Minibinder variants against a DUF218 domain-containing protein

Target, a DUF218 domain-containing protein from Pseudomonadota: MSDIPPSRRLIVVFGAAVRPDGNPSPTLARRIAFAAAAAARYTEAELFCSGAKGDHGPSEASVMAGLLSETVDPSRIHLDEKSVDTLQSVIAATRFARAGRYAQCMICTDGYHQPRIRMLFAMLGMPATAIHVPHGGSRRYQIKMRTREAAAIPYDLVAGVGAILRRRRH

Starting minibinder, 79 residues: SELDGMNALEKFVYLIRAYFYGMIEVFVNSSDDFDDEEKEEEIKENKEILDKELDKFYDFLDKDYGDFFDKLEYYLENN

Modelled complex:
């Protein structure tokens, strides 16, 4: 029986709302907490925080990185402050993961968001697994988020296939 | 029917909307968490969310794939 060294892992943390005062929303705070727990469990993994600035306050990525750095070595934390939607974030994350030769991405986001994210990672050919973030908020909130995710699927299929085809031409 | 006055792009998005309306109704009505009045409110609110997102999807398709849907419309009208 041979020892196989651990494969290189990237914890991808997807942003959520930052409040006007610059503090994370409850959704973002939960994602940050579970990303920190995963980073403590997988001590060799690095983190990729993705999310641009909204109308107000700092970027979602910078809020995540700032709070994660309280317990995670900052050298393990990488930022994408430019991506404004899920497709852009997945493209940025997969590009970063390929450049760093990561064997797998570990997706840190709410359960309602996981199916669409994993579809996009599959379309881009990058292995991905879920870090389960317990759902927060009411049952009504969870239903509304699933509706928003479902409505975004047609866009992501069309735009994602378009992005793949443009890359193949270059 | 409502489809008779629609072009190809409008039909495509309308059918997606109709499918998701049905899914919202099935999911909410099968829930034990709501009484009948709450179910009506929840269905309405989720349809409003869906409509906003599908309006954005329509605008995206019209802007970036309008020529495709125009060609599809021409083909269907002439065959």
């Amino acid at each position: 029986m041979s020892d196989i060294p651990p494969s290189r892992r990237l914890i991808v943390v997807f942003g959520a709302a930052v409040r006007p005062d610059g503090n994370p929303s409850p959704t973002l705070a939960r994602r940050i907490a579970f990303a920190a727990a995963a980073a403590a469990r997988y001590t060799e993994a690095e983190l990729f925080c993705s999310g641009a600035k909204g109308d107000h306050g700092p970027s979602e990525a910078s809020v995540m990185a700032g709070l994660l750095s309280e317990t995670v070595d900052p050298s393990r934390i990488h930022l994408d402050e430019k991506s404004v939607d899920t497709l852009q974030s997945v493209i940025a994350a997969t590009r970063f993961a390929r450049a760093g030769r990561y064997a797998q991405c570990m997706i840190c986001t709410d359960g309602y968001h996981q199916p669409r994210i994993r579809m996009l990672f599959a379309m881009l050919g990058m292995p991905a697994t879920a870090i389960h973030v317990p759902h927060g908020g009411s049952r009504r909130y969870q239903i509304k988020m699933r509706t928003r995710e479902a409505a975004a699927i047609p866009y992501d299929l069309v735009a994602g296939v378009g992005a793949i085809l443009r890359r193949r031409r270059h | 029917s409502e489809l008779d006055g629609m072009n190809a792009l409008e039909k495509f998005v309308y059918l997606i909307r109709a499918y998701f309306y049905g899914m919202i109704e099935v999911f909410v009505n099968s829930s034990d968490d709501f009484d009948d009045e709450e179910k009506e409110e929840e269905i309405k609110e989720n349809k409003e969310i869906l409509d906003k997102e599908l309006d954005k999807f329509y605008d995206f398709l019209d802007k970036d794939y309008g020529d495709f849907f125009d060609k599809l419309e021409y083909y269907l009208e002439n065959n």

The site was a helical stretch of the target with a basic end (Arg139, Arg140, Lys144 and Arg148, around Ile143 and Thr147) and a largely nonpolar end (Ala150 to Gly162). The binder met it with two helices and the loop between them. Residues numbered 139 or higher belong to the target, and all others named here belong to the binder. All structures and effects were computed from predictions of the interface, not measured.

1. The first round applied Phe20Leu/Glu42Gly to the starting design. Phe20, in the first helix, had rested against target Ala150 and Pro154, while Glu42, in the second, formed salt bridges with Arg140 and Lys144. The modelled interface improved, and both mutations were kept. Leu20 touched only Ala150, Gly42 had no lasting partner, and binder Leu61 reached Val158. With contacts lost at both mutated positions, the gain had no obvious explanation.

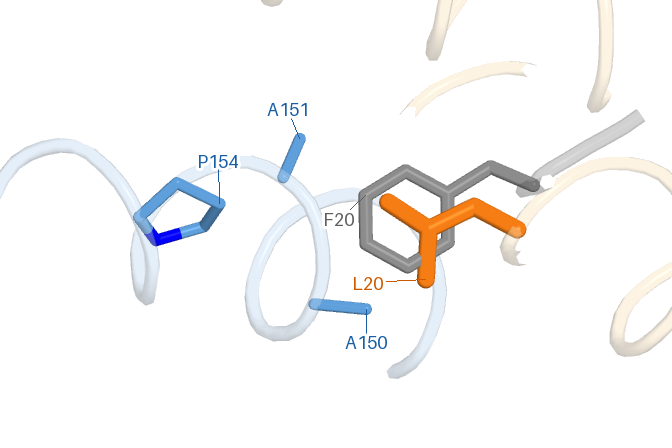
Phe20Leu near Ala150, Ala151 and Pro154, with the old side chain gray, the new one orange and target residues blue. Only one of the repeated predictions is pictured each time, with dashes for its possible hydrogen bonds; only those that persist from model to model count as bonds in the text.

2. Ile24Gly/Glu45Trp/Phe57Met changed both helices. Ile24 had grazed target Thr147, Glu45 had paired with Arg140 and Lys144, and Phe57 had covered Pro154, Tyr155 and Val158. Computed binding went down sharply, and the mutations were dropped. The variant could not be placed reliably on the target. Lost salt bridges, lost aromatic packing or a helix loosened by glycine could each have contributed.

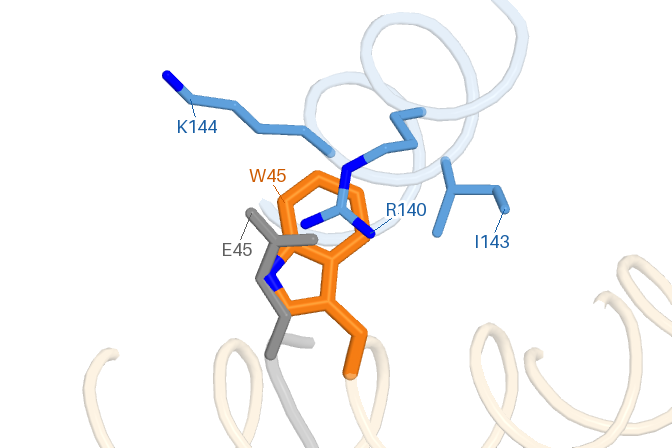
Glu45Trp with target Arg140, Ile143 and Lys144.

3. In Asp33Glu/Asn46Ala/Ile49Asp, the loop residue Asp33 had only brushed target Arg139. In the second helix, Asn46 had hydrogen-bonded to Thr147, and Ile49 had lain across Lys144, Thr147 and Arg148. Predicted binding was greatly reduced, so the round 1 design stayed. No dependable binding geometry emerged, plausibly because a hydrogen bond and its neighbouring nonpolar packing were removed together.

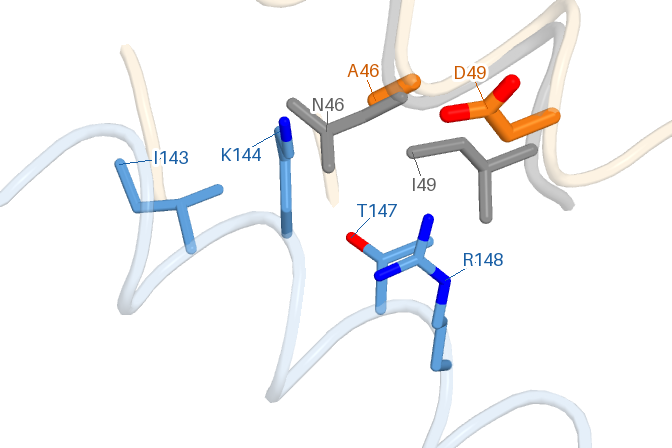
Ile49Asp and Asn46Ala, overlaid on the earlier design's pose, with target Ile143, Lys144, Thr147 and Arg148.

4. Gly42Ile added a side chain where glycine had made no persistent contact. Computed binding went up, and this became the best design so far. Ile42 settled against target Arg140 and Ile143, while binder Phe27 regained Ile143 and Asp33 regained a salt bridge to Arg139. Isoleucine probably supplied nonpolar surface for Ile143 and the arginine's carbon chain, and may also have steadied the helix.

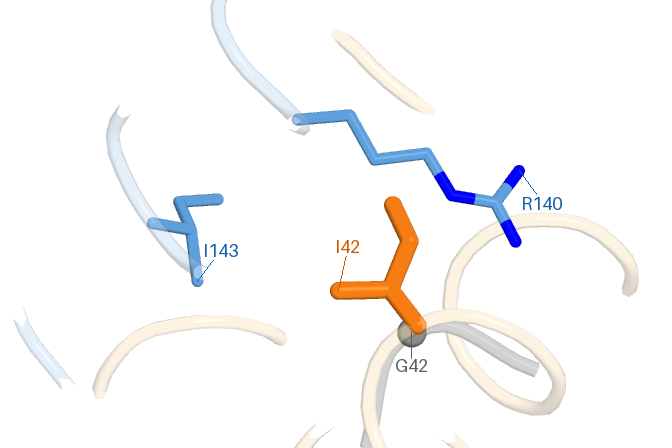
Gly42Ile beside target Arg140 and Ile143.

5. Lys52Glu reversed the charge of a second-helix residue with no regular partner on the target. Predicted binding was essentially unchanged, and Lys52 was retained. Glu52 found no partner either, and a new salt bridge between binder Glu53 and target Arg148 brought no evident benefit.

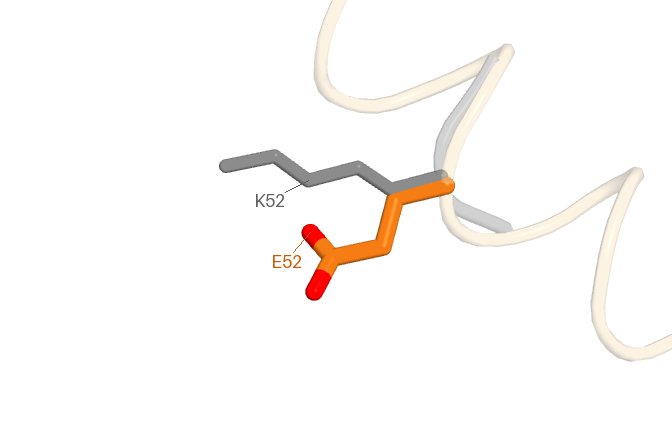
Lys52Glu, with no target residue near enough to draw.

6. Glu45Tyr/Asn46Thr/Leu50Thr altered the middle of the second helix, where Glu45 had paired with target Arg140, Asn46 had hydrogen-bonded to Thr147 and Leu50 had touched Ala151. The modelled interface deteriorated severely, and none of the mutations was kept. The binder's placement became uncertain. Disrupted polar contacts were a possible cause, as was threonine's weak tendency to form helices.

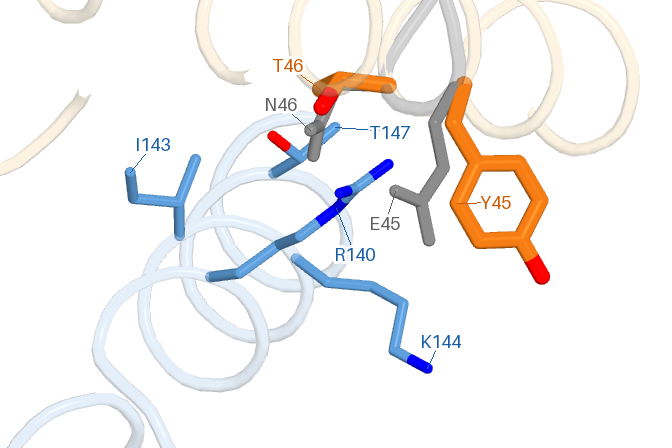
Asn46Thr and Glu45Tyr, superimposed on the earlier design's pose, with target Arg140, Ile143, Lys144 and Thr147.

7. Glu41Arg replaced a second-helix glutamate that had formed a salt bridge with target Arg140. Predicted binding was reduced, and Glu41 stayed. The new arginine sat close to Arg140, so an attraction had most likely become a repulsion.

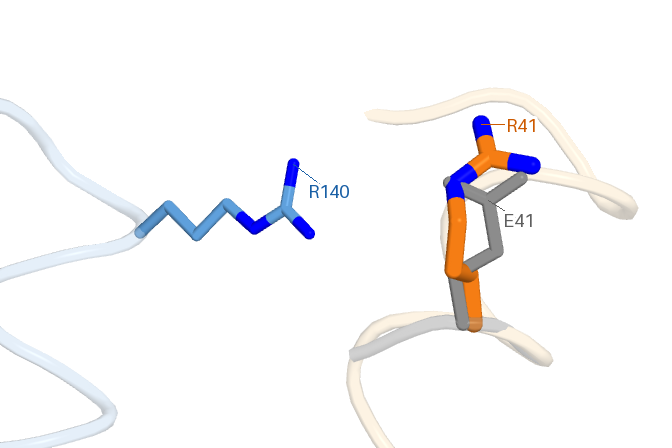
Glu41Arg and target Arg140.

8. Leu20Val/Ile42Met exchanged the leucine resting on target Ala150 and the isoleucine against Arg140 and Ile143. Computed binding went down relative to the round 4 design, which was retained. Val20 still reached Ala150, but Met42 held only Arg140. Binder Phe34 also lost Ile143, and Phe57 lost Val158. Thinner packing around Ile143 may have mattered, although neither mutation was tested alone.

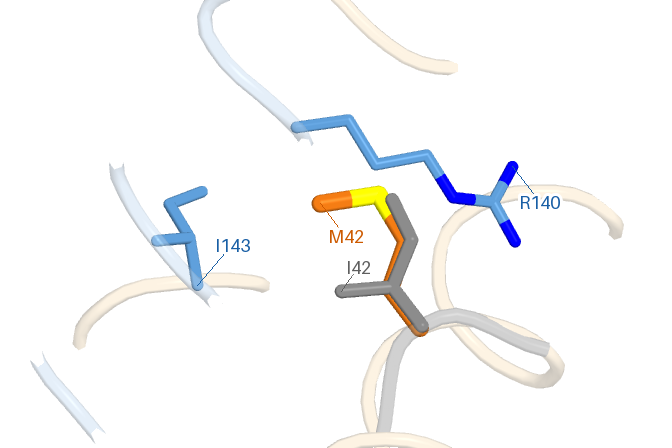
Ile42Met next to target Arg140 and Ile143.

9. Ile24Val/Phe27Val/Leu50Val shortened three nonpolar side chains. In the first helix, Ile24 had skimmed target Thr147 and Phe27 had leaned on Ile143, while Leu50 in the second had met Ala151. The modelled interface improved, and all three valines were carried forward. Val27 kept Ile143, whereas Val24 and Val50 made only glancing contacts. Binder Leu20 gained Ala151, Phe34 gained Arg140 and Glu53 gained Arg148, though Ile42 lost Ile143. Together, the smaller residues may have let their neighbours sit closer to the target.

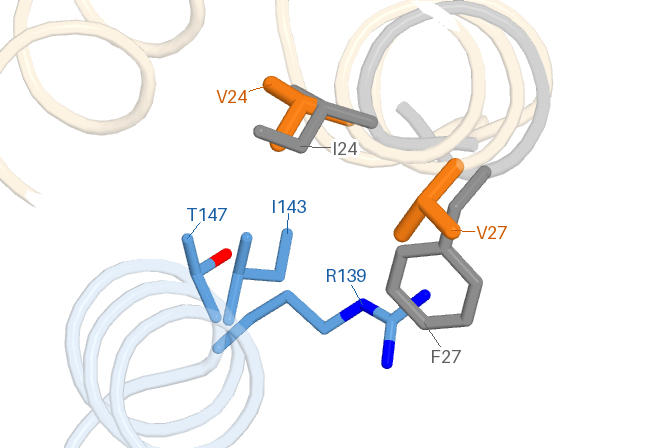
Phe27Val and Ile24Val with target Arg139, Ile143 and Thr147.

10. Ile16Leu/Glu53Asn involved a first-helix isoleucine touching target Pro154 and a glutamate that had lain against Ala151 and formed a salt bridge with Arg148. Predicted binding was reduced, so the pair was set aside. Leu16 preserved the Pro154 contact, but Asn53 reached only Ala151. Loss of the charge pairing with Arg148 seemed the likelier cause.

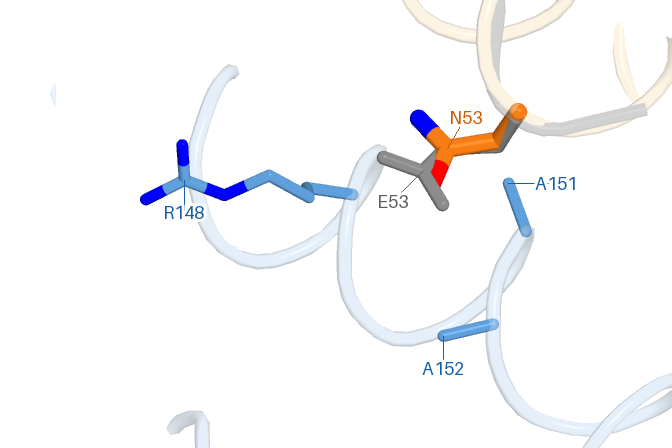
Glu53Asn near target Arg148, Ala151 and Ala152.

11. Lys52Glu was tried again, now on the round 9 design, where Lys52 still had no stable target contact. Computed binding stayed about level, and the mutation was not adopted. This time Glu52 formed a salt bridge with Arg148. It perhaps added little because it lay at the edge of the interface and Glu53 already paired with that arginine.

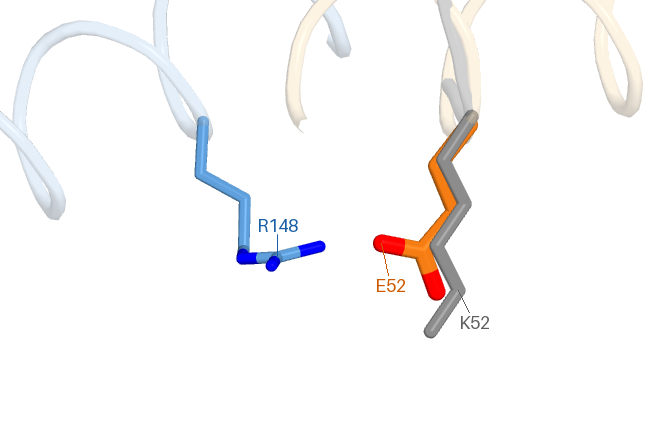
Lys52Glu with target Arg148.

12. Val28Leu/Phe34Arg/Asn46Gln spanned both helices and the loop. Val28 had lightly touched target Ile143, Phe34 had nestled among Arg139, Arg140 and Ile143, and Asn46 had hydrogen-bonded to Thr147. The modelled interface deteriorated greatly, leaving the best design so far in place. Leu28 and Gln46 both met Ile143, and Gln46 kept the hydrogen bond, but Arg34 made no lasting contact. Trading an aromatic ring for a positive charge beside the target's arginines was probably the main cost, though the other mutations could have contributed.

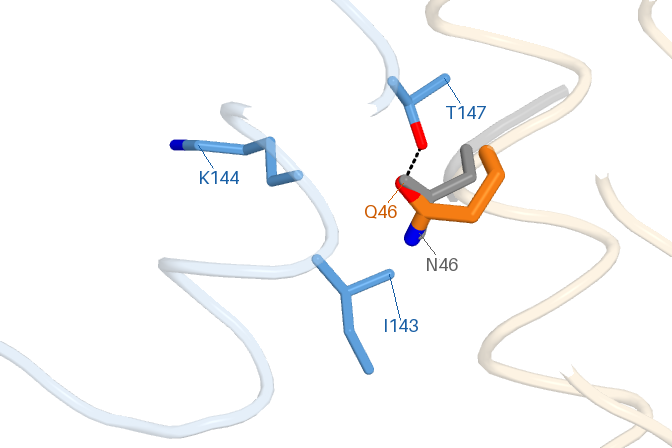
Asn46Gln beside target Ile143, Lys144 and Thr147.

13. Leu20Trp enlarged the residue that had sat on target Ala150 and Ala151. Computed binding went down, and leucine was retained. Trp20 touched only Ala150, and binder Ile16 lost Pro154, although Glu45 gained a salt bridge to Lys144. The bulky ring may have held the first helix away from this shallow surface.

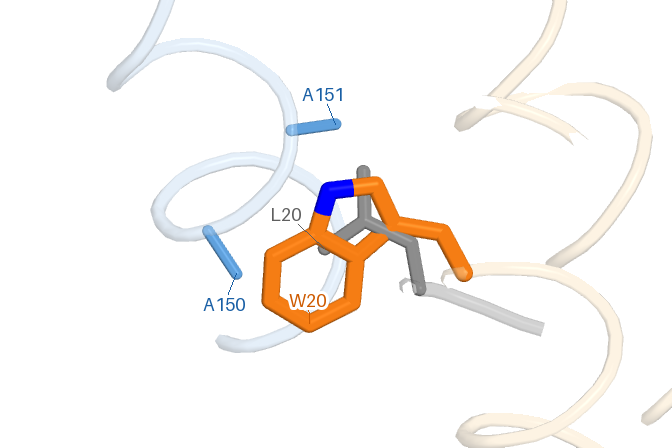
Leu20Trp with target Ala150 and Ala151.

14. Asp33Ser/Phe34Ile/Phe57Tyr reached both ends of the site. Asp33 had formed a salt bridge with target Arg139, Phe34 had contacted Arg139, Arg140 and Ile143, and Phe57 had covered Pro154, Tyr155 and Val158. Predicted binding was about the same, and the round 9 design stayed. Ser33 hydrogen-bonded to Arg139, Ile34 made only faint contacts, and Tyr57 shifted to Ala151, Ala152 and Tyr155. Binder Phe12 picked up Pro154 and Val158, which may have offset the losses.

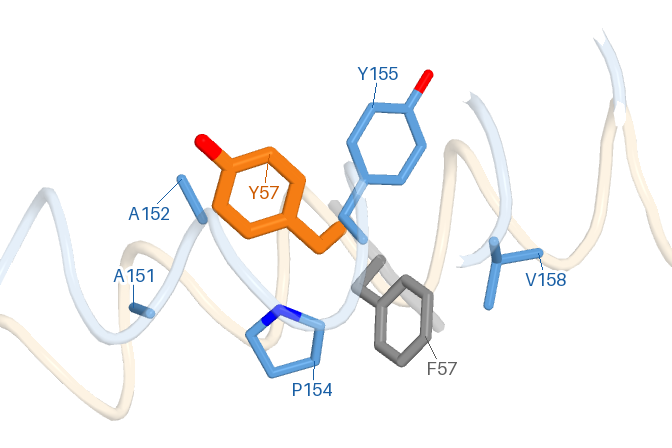
Phe57Tyr among target Ala151, Ala152, Pro154, Tyr155 and Val158.

15. Phe57Ile/Tyr65His changed two aromatic residues of the second helix, Phe57 over target Pro154, Tyr155 and Val158, and Tyr65 against Val158. The modelled interface deteriorated, and neither mutation was kept. Ile57 retained Pro154 and Tyr155, while His65 merely grazed Arg166. Both positions had let go of Val158, and a new contact there from binder Phe68 apparently did not compensate.

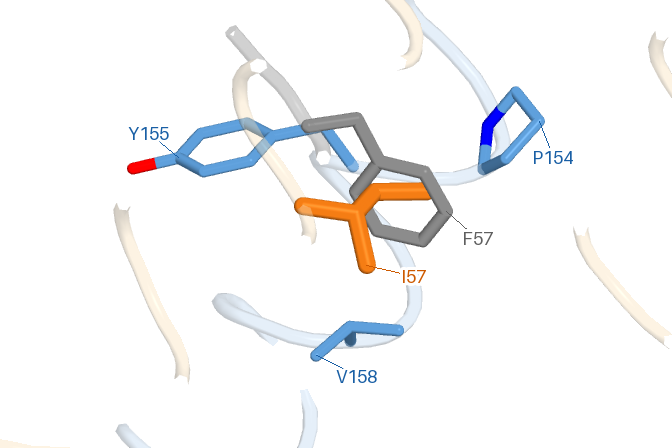
Phe57Ile near target Pro154, Tyr155 and Val158.

16. In Ser31Asp/Ile42Leu/Phe60Tyr, loop residue Ser31 had brushed target Arg139, Ile42 had rested on Arg140, and Phe60 had spanned Tyr155, Val158 and Ala159. Computed binding went down, and the variant was dropped. Asp31 gained a salt bridge to Arg139, Leu42 reached Arg140 and Ile143, and Tyr60 kept the same partners, so the contacts did not explain the decline.

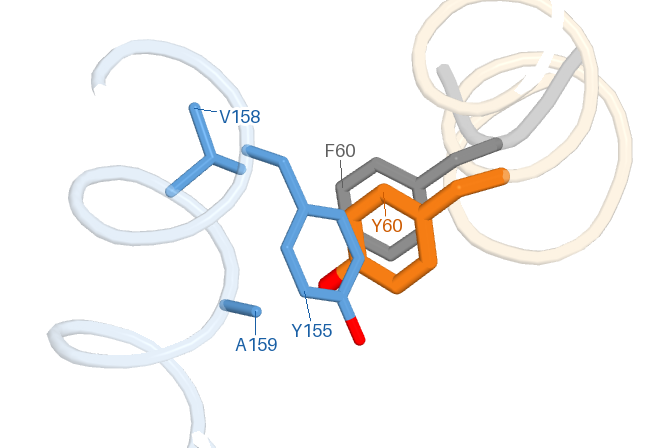
Phe60Tyr with target Tyr155, Val158 and Ala159.

The best design overall came from round 9 and carried Phe20Leu/Ile24Val/Phe27Val/Glu42Ile/Leu50Val. Its interface was modelled with confidence, and predicted binding was greatly improved over the start.

Final sequence: SELDGMNALEKFVYLIRAYLYGMVEVVVNSSDDFDDEEKEEIIKENKEIVDKELDKFYDFLDKDYGDFFDKLEYYLENN

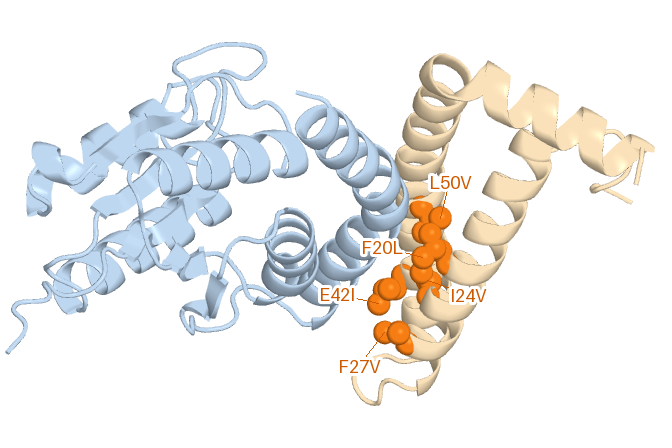
The whole final complex, with the target pale blue, the binder pale orange and side chains that differ from the start as orange spheres.

At the target's basic end, the predictions favored acidic residues mixed with nonpolar packing. Binder Asp33 paired with Arg139, Glu45 with Arg140 and Glu53 with Arg148, while Val27, Phe34, Ile42 and Ile49 covered Ile143 and the basic side chains. More acid was not automatically better: position 42 did best with isoleucine, Glu52 added nothing evident, and Ser33 with Ile34 was tolerated in one combination. Arginine at 41 was unfavorable, and probably at 34 too. Asn46, hydrogen-bonded to target Thr147, appeared worth keeping, since every variant replacing it fared far worse, though always alongside other mutations.

Toward the nonpolar end, the predictions favored leucine at binder position 20 against Ala150 and Ala151, with compact valines nearby at 24 and 50, tested together with Val27. Ile16 and aromatic rings at 57, 60 and 65 covered target Pro154, Tyr155, Val158 and Ala159. The changes to avoid were positive charge near Arg140, tryptophan-sized bulk at position 20, and combinations that stripped the contacts around Thr147 or the aromatic cover of Val158.